Client: The target is a GTPase from a Deltaproteobacteria bacterium. Its site mixes charged loops, exposed backbone and hydrophobic patches, so a binder must satisfy polar groups while covering greasy ones. Which side chains suit it?

Target: MGFLEILKELIDNVNGGIAGTIMAKDGIAIQNYVKGNAAYDIDTLGVEYARILGETKKASSTLSLGEVEEMTVSAAGFTIVMRLINQDYFMAIILGSTGNMGKARYLLKKAVAGARKEF

Starting 81-residue minibinder: SEELKRMVERLVKAAKELTARPEPTSEELLEVKKQLEELMAVVQKEMDKTGGDTNNDEYIKYAIQRTALLTEKEKVEERLQ

This is the structural model for those sequences.
């Protein structure tokens, strides 16, 4: 299954799913998928949160927590869930305020496993 | 394109071998860093020609190549510190 098909299946099957991306660790998009006419800048979002994920990895290393697996940012309008594919890539999804976090995290974990095979 | 792929693979392999050595010289590290930067620029130029379309398989291939070179550049930079 290709990257676009993985993202589309993930986003289209989560209530509140808006967009998904597979990105390199520096925030360069490998594949984007946007549902409908969502109005946001997924590339700028990726650069900002790739940097934050990098800092989270440093903190985890300093505290000997092991590898970072997942990071969630819950804001008033949107929730972003980011899951590492490997040391070089991550997958992120953007959910609206009514999104189902349990299903989103479950499907994201499966999507990441699928994407890892393509690297 | 196939030539570029082979160049990327060869340089990534060479960089990995260098950073795996116990004591690479600063001169060796700086030379490989320069080569990584130059090849990243070539790959970036090819990426740009695709128009940034993540639905384009050529874009995806170049983005993956760029990321592999970046990883090795970061390892070289760590050894230089």
């Amino acid at each position: 299954m290709g990257f676009l098909e993985i993202l589309k299946e993930l986003i289209d099957n989560v209530n509140g799913g808006i967009a998904g991306t597979i990105m390199a660790k520096d925030g360069i998009a490998i594949q984007n998928y946007v549902k409908g006419n969502a109005a946001y800048d997924i590339d700028t979002l990726g650069v900002e949160y790739a940097r934050i994920l990098g800092e989270t990895k440093k903190a985890s290393s300093t505290l000997s927590l092991g590898e970072v697996e997942e990071m969630t940012v819950s804001a008033a309008g949107f929730t972003i869930v980011m899951r590492l594919i490997n040391q070089d890539y991550f997958m992120a999804i953007i959910l609206g305020s009514t999104g189902n976090m349990g299903k989103a995290r479950y499907l994201l974990k499966k999507a990441v496993a699928g994407a890892r095979k393509e690297f | 394109s196939e030539e570029l792929k082979r160049m990327v693979e060869r340089l990534v392999k060479a960089a990995k071998e260098l950073t795996a050595r116990p004591e690479p010289t600063s001169e060796e590290l700086l030379e490989v860093k320069k080569q990584l930067e130059e090849l990243m620029a070539v790959v970036q130029k090819e990426m740009d020609k695709t128009g940034g379309d993540t639905n384009n398989d050529e874009y995806i291939k170049y983005a993956i190549q760029r990321t592999a070179l970046l990883t090795e550049k970061e390892k070289v930079e760590e050894r230089l510190q």

Consultant: Every structure and binding outcome here is predicted, not measured. Initially, binder loop residues T54 and N55 hydrogen-bond to target Q31. Along the binder's third helix, Y59 bonds to the backbone of target A29, while I60 and I64 meet target F3 and F119. Further along, binder T67, L70 and T71 lie against the target, and R66 and E74 form salt bridges with target D26 and K25, respectively. Each mutant is compared with the parent sequence, meaning the best design so far.

Client: Does R66H compromise recognition of the target?

Consultant: Yes, predicted recognition is severely compromised. Arginine pairs with target D26, whereas the mutant has no reliable placement. Histidine is shorter and mostly neutral, so it probably cannot sustain that salt bridge.

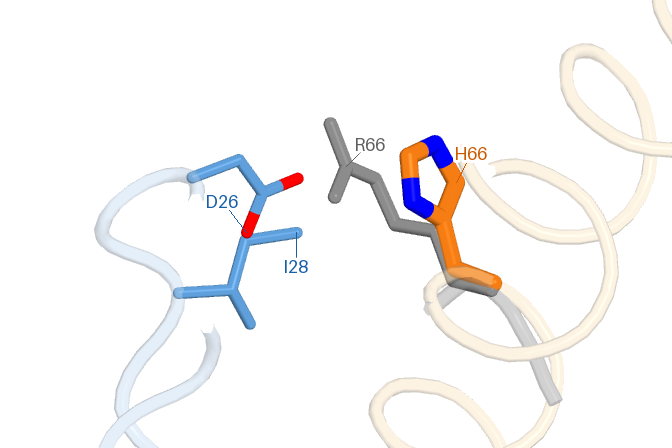
R66H near target D26 and I28, with the old side chain gray, the new one orange and target residues blue. These views use one predicted model apiece and draw its polar contacts as dashes; the discussion ignores those that don't recur across predictions.

Client: True or false: the M47F, T71D mutant binds less tightly than the parent sequence.

Consultant: True, it is predicted to bind far less tightly. Binder M47, in the second helix, only grazes target I28, while T71 hydrogen-bonds to target K25 and D88. No dependable complex emerges. Aspartate might repel D88, but the bulky phenylalanine could also be responsible.

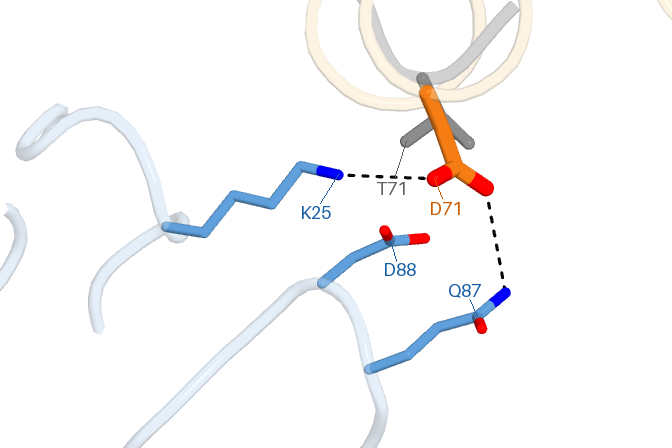
T71D with target K25, Q87 and D88.

Client: We are deciding which designs to keep, so should R66Q bind worse than the parent sequence?

Consultant: Yes, it is expected to bind far worse, and its position on the target is uncertain. Glutamine can donate hydrogen bonds but has no positive charge, suggesting that polarity alone does not satisfy target D26.

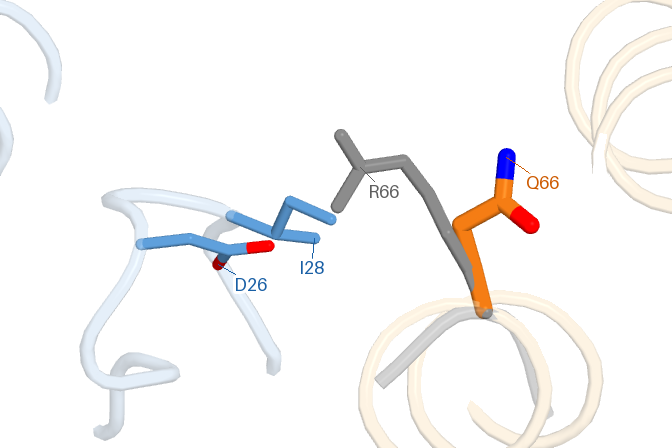
R66Q beside target D26 and I28.

Client: Would Y59W hurt the binder's grip?

Consultant: Yes, it would greatly weaken modelled binding. The binder's tyrosine rests against target A29 and bonds to its backbone; the mutant finds no convincing fit. Tryptophan is aromatic too, but its larger ring system and missing hydroxyl may not suit that geometry.

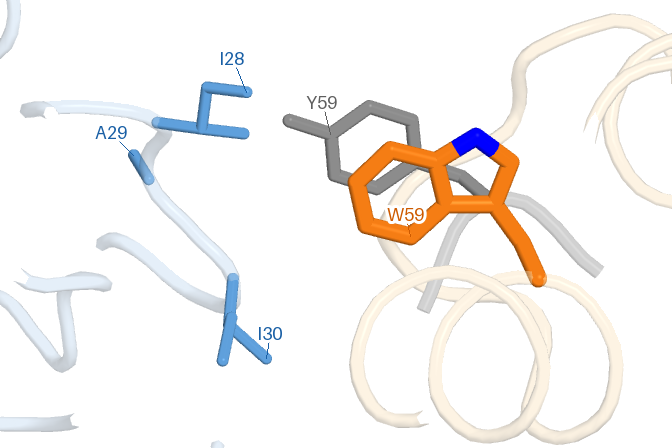
Y59W with target I28, A29 and I30.

Client: Is the interaction likely to be reinforced by Q44M?

Consultant: Yes, it is predicted to be reinforced, and Q44M enters the parent sequence. Neither side chain at this second-helix position keeps steady contact with the target. Binder R66 gains contact with target I28, so the effect may be indirect, though the contacts do not show how.

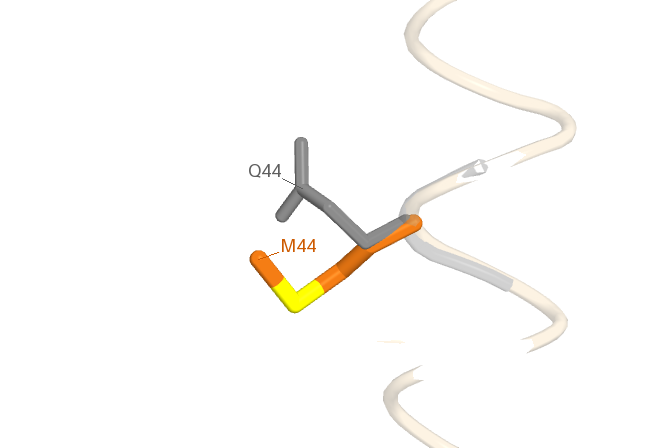
Q44M, with no target residue close enough to draw.

Client: Would T54S disrupt binding?

Consultant: Yes, predicted binding is weaker. Serine preserves the binder loop's hydrogen bonds to target Q31, but loses threonine's packing against I30 and Q31 and its bond to the N32 backbone. Binder T67 gains contact with target D88, apparently too little to compensate. Threonine's methyl probably both fills space and orients the hydroxyl.

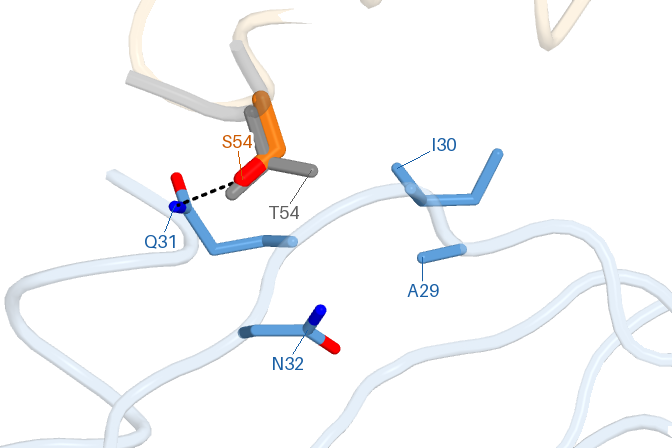
T54S with target A29, I30, Q31 and N32.

Client: Does R66L compromise recognition?

Consultant: Yes, computed recognition falls sharply. In the parent sequence, R66 both pairs with target D26 and leans on I28. Leucine could in principle supply the greasy contact, yet the mutant has no settled placement, which points again to the salt bridge.

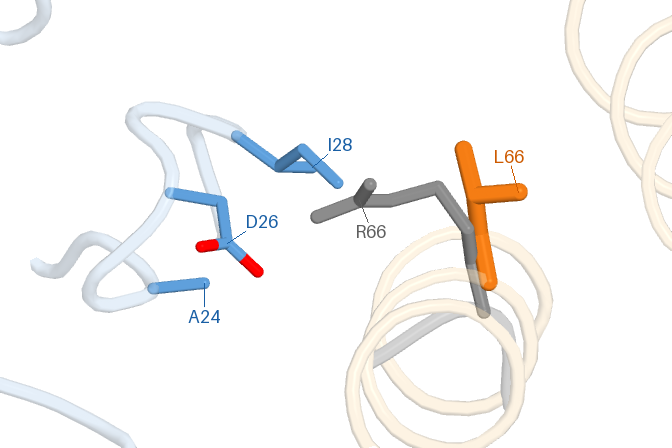
R66L near target A24, D26 and I28.

Client: True or false: T54L with I60F binds less tightly than the parent sequence.

Consultant: True, predicted binding is much weaker. Binder L54 touches target A29, Q31 and N32 but makes none of threonine's hydrogen bonds. Binder F60 retains target F3 and I30 and adds F119. Elsewhere, binder I64 gains target Y89, and packing against target D88 passes from binder T71 to T67. The added contact seems a poor trade for the loop's bonds, although neither mutation is isolated.

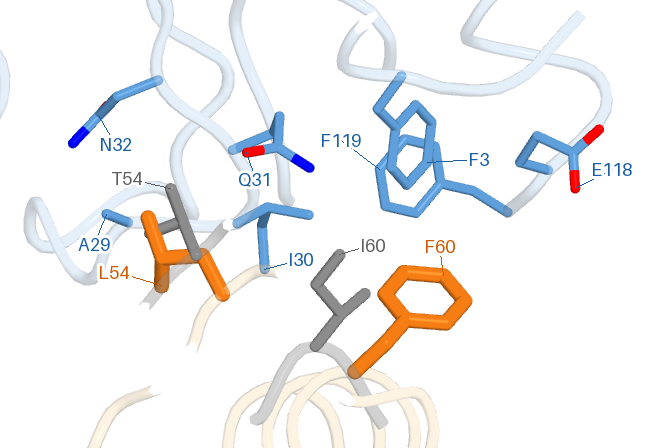
T54L and I60F with target F3, A29, I30, Q31, N32 and F119.

Client: Should the I60F, R66F mutant bind worse than the parent sequence?

Consultant: Yes, far worse by prediction. Binder I60 ordinarily meets target F3 and I30, and R66 meets D26 and I28, but this mutant cannot be placed with confidence. Losing arginine could suffice, given the single mutations there, so the effect of I60F remains unclear.

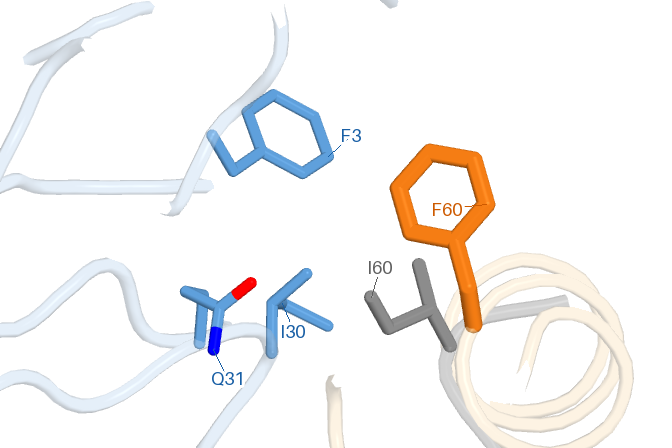
I60F laid onto the earlier design's pose, near target F3, I30 and Q31.

Client: Would I64V with R66K hurt the binder's grip?

Consultant: Yes, the expected grip is much weaker, with no trustworthy bound arrangement. Lysine keeps the charge facing target D26 but lacks arginine's reach and forked hydrogen-bonding group. Valine shortens the binder side chain that meets target F119. Either change could matter, however conservative each looks.

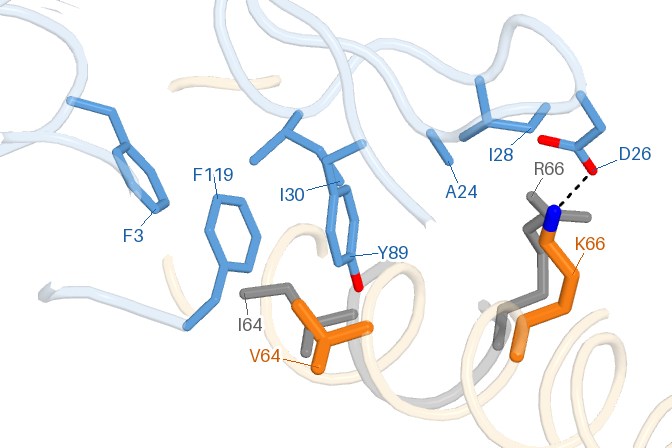
R66K and I64V with target residues including D26, I28, I30 and F119.

Client: Is the interaction likely to be reinforced by N55I with E74L?

Consultant: No, it is predicted to be badly undermined, and no clear binding mode appears. The mutations remove the binder amide that bonds to target Q31 and the carboxylate that pairs with target K25. Hydrocarbon can replace neither interaction, though the two losses cannot be weighed separately.

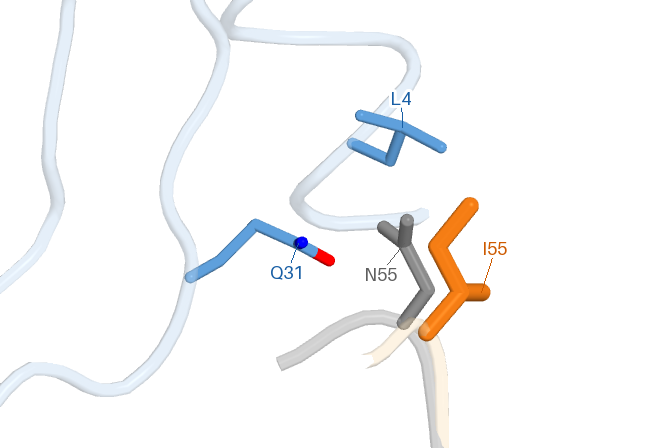
N55I laid onto the earlier design's pose, beside target L4 and Q31.

Client: Would Y59S disrupt binding?

Consultant: Yes, modelled binding is heavily disrupted. Tyrosine's hold on target A29 disappears, and serine makes no lasting contact. Binder T54 also loses its contact with target I30, its side-chain bond to Q31 and its bond to the N32 backbone. Serine's hydroxyl presumably falls short, and tyrosine may help seat the neighboring loop.

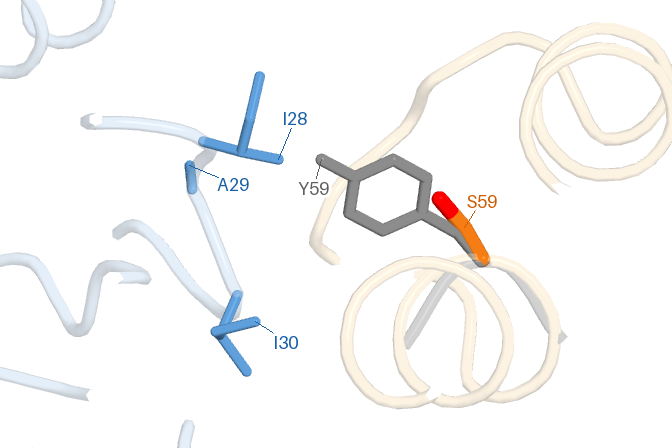
Y59S with target I28, A29 and I30.

Client: Does T54W with Y59N compromise recognition?

Consultant: Yes, predicted recognition suffers greatly, leaving the complex unresolved. The original binder residues hydrogen-bond along the target stretch from A29 to N32. Tryptophan may crowd the loop and asparagine may lack tyrosine's reach, but their shares are unknown.

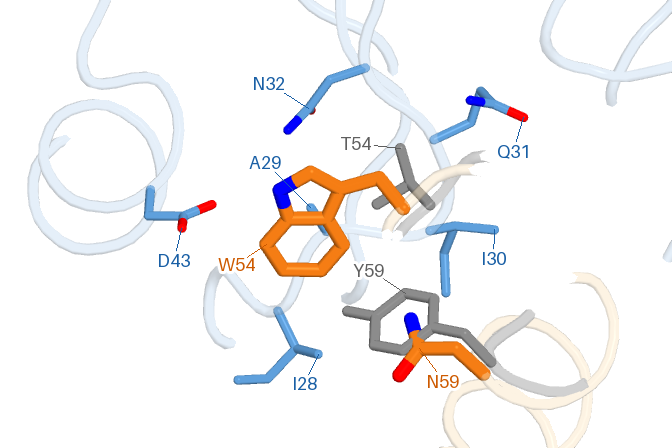
T54W and Y59N with target I28 through N32 and D43.

Client: True or false: I60Q binds less tightly than the parent sequence.

Consultant: False; it is predicted to bind more tightly, and I60Q joins Q44M in the parent sequence. Isoleucine lies against target F3 and I30. Glutamine gives up F3, keeps I30 and adds a hydrogen bond to target Q31. Its amide probably suits a position that borders both greasy and polar surface.

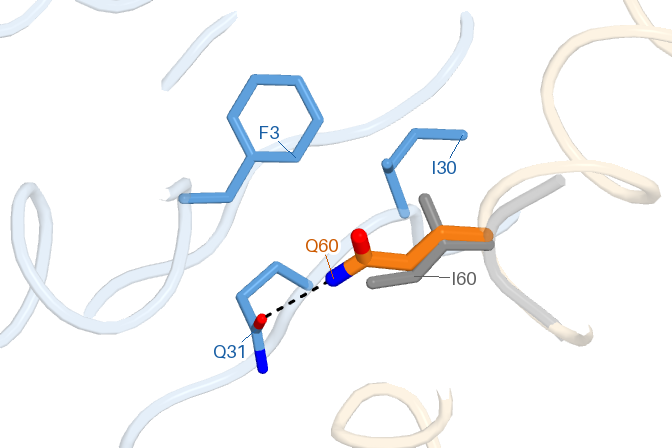
I60Q beside target F3, I30 and Q31.

Client: In choosing what to keep, should we expect T67F to bind worse than the parent sequence?

Consultant: Yes, it is predicted to bind worse. Binder T67 nestles against target A24 and Y89; phenylalanine keeps A24 but trades Y89 for K25, D26 and D88. Although binder Y59 gains target I30, L70 loses target D26, and T71 loses its hydrogen bonds to target K25 and D88. The ring seems to displace its neighbors.

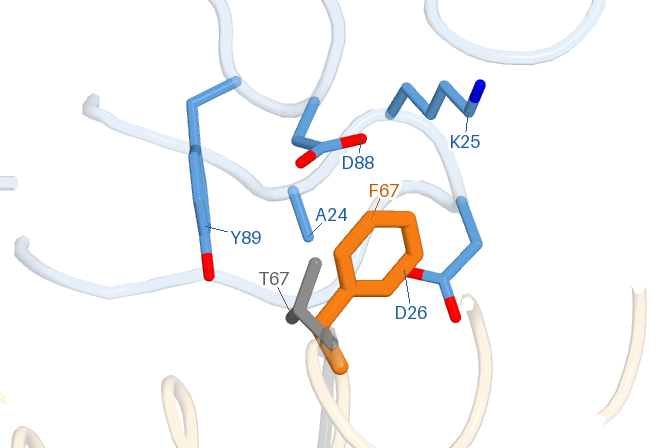
T67F with target A24, K25, D26, D88 and Y89.

Client: Would V43L with T67V hurt the binder's grip?

Consultant: No, it would improve the computed grip, and both mutations are carried forward. Binder V67 keeps target A24 and Y89 and adds D88. Binder Y59 gains target I30, while L70 and E74 both settle against target K25. Valine is about threonine's size but nonpolar, which plausibly suits this spot. Binder position 43, in the second helix, has no persistent target contact before or after, but an indirect contribution remains possible.

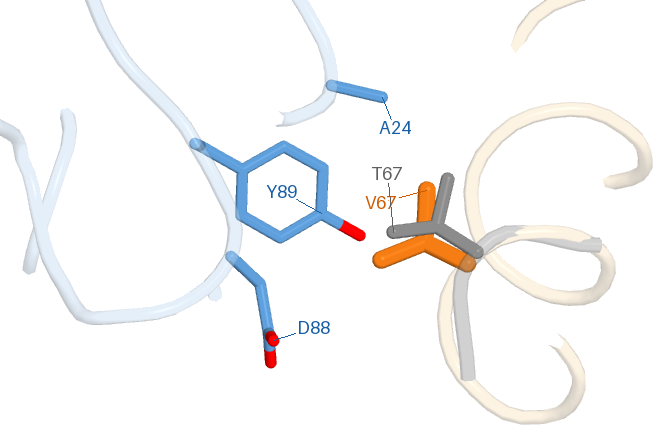
T67V with target A24, D88 and Y89.

Client: Is the interaction likely to be reinforced by I64Q with R66A?

Consultant: No, the predicted interaction is strongly undermined, with no credible docking. Alanine removes the binder's salt bridge to target D26 and the long side chain beside I28. Glutamine puts a polar group where I64 meets target I30 and F119. Arginine's loss may be enough, so I64Q cannot be judged alone.

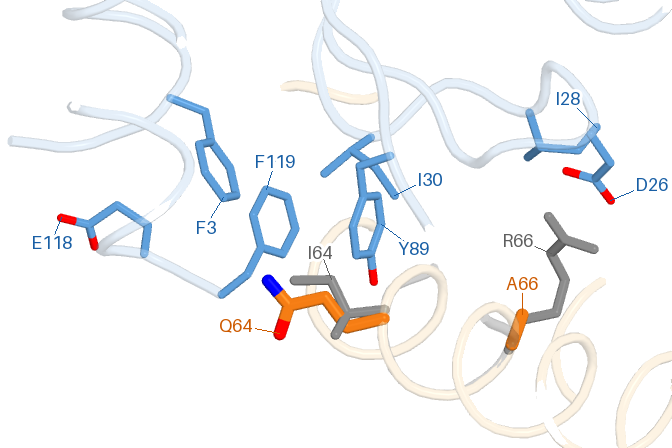
I64Q and R66A laid onto the earlier design's pose, near target D26, I28, I30 and F119.

Client: Which design comes out best overall?

Consultant: The one carrying V43L, Q44M, I60Q and T67V. It is predicted to bind far better than the starting design, with a confidently modelled interface.

Final sequence: SEELKRMVERLVKAAKELTARPEPTSEELLEVKKQLEELMAVLMKEMDKTGGDTNNDEYQKYAIQRVALLTEKEKVEERLQ

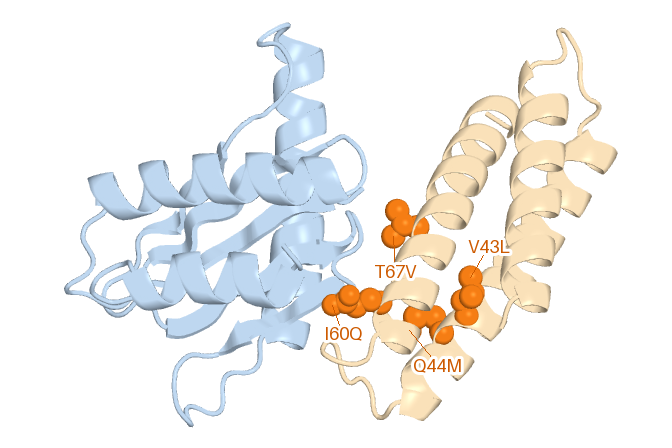
The whole final complex, with the target pale blue, the binder pale orange and side chains that differ from the start as orange spheres.

Client: So what does this target want from a binder?

Consultant: The predictions favor arginine at binder position 66, pairing with target D26 and lying against I28. Every mutant replacing it fares far worse, although lysine, phenylalanine and alanine appear only alongside other mutations. Along target A29 to N32, they favor well-fitted hydrogen bonders: small, branched T54, long, aromatic Y59, and an amide at 60 to reach target Q31.

At binder position 67 they favor a compact side chain, with valine best in the company of V43L. Methionine at 44 helps without steady target contact. The best design also keeps hydrophobic I64 against target I30 and F119, L70 against target K25 and D26, and polar N55, T71 and E74 facing target Q31, D88 and K25, though none of these is examined alone.

The predictions argue against shrinking or enlarging binder T54 or Y59, placing a bulky ring at 67, and trading established hydrogen bonds or salt bridges for hydrophobic bulk.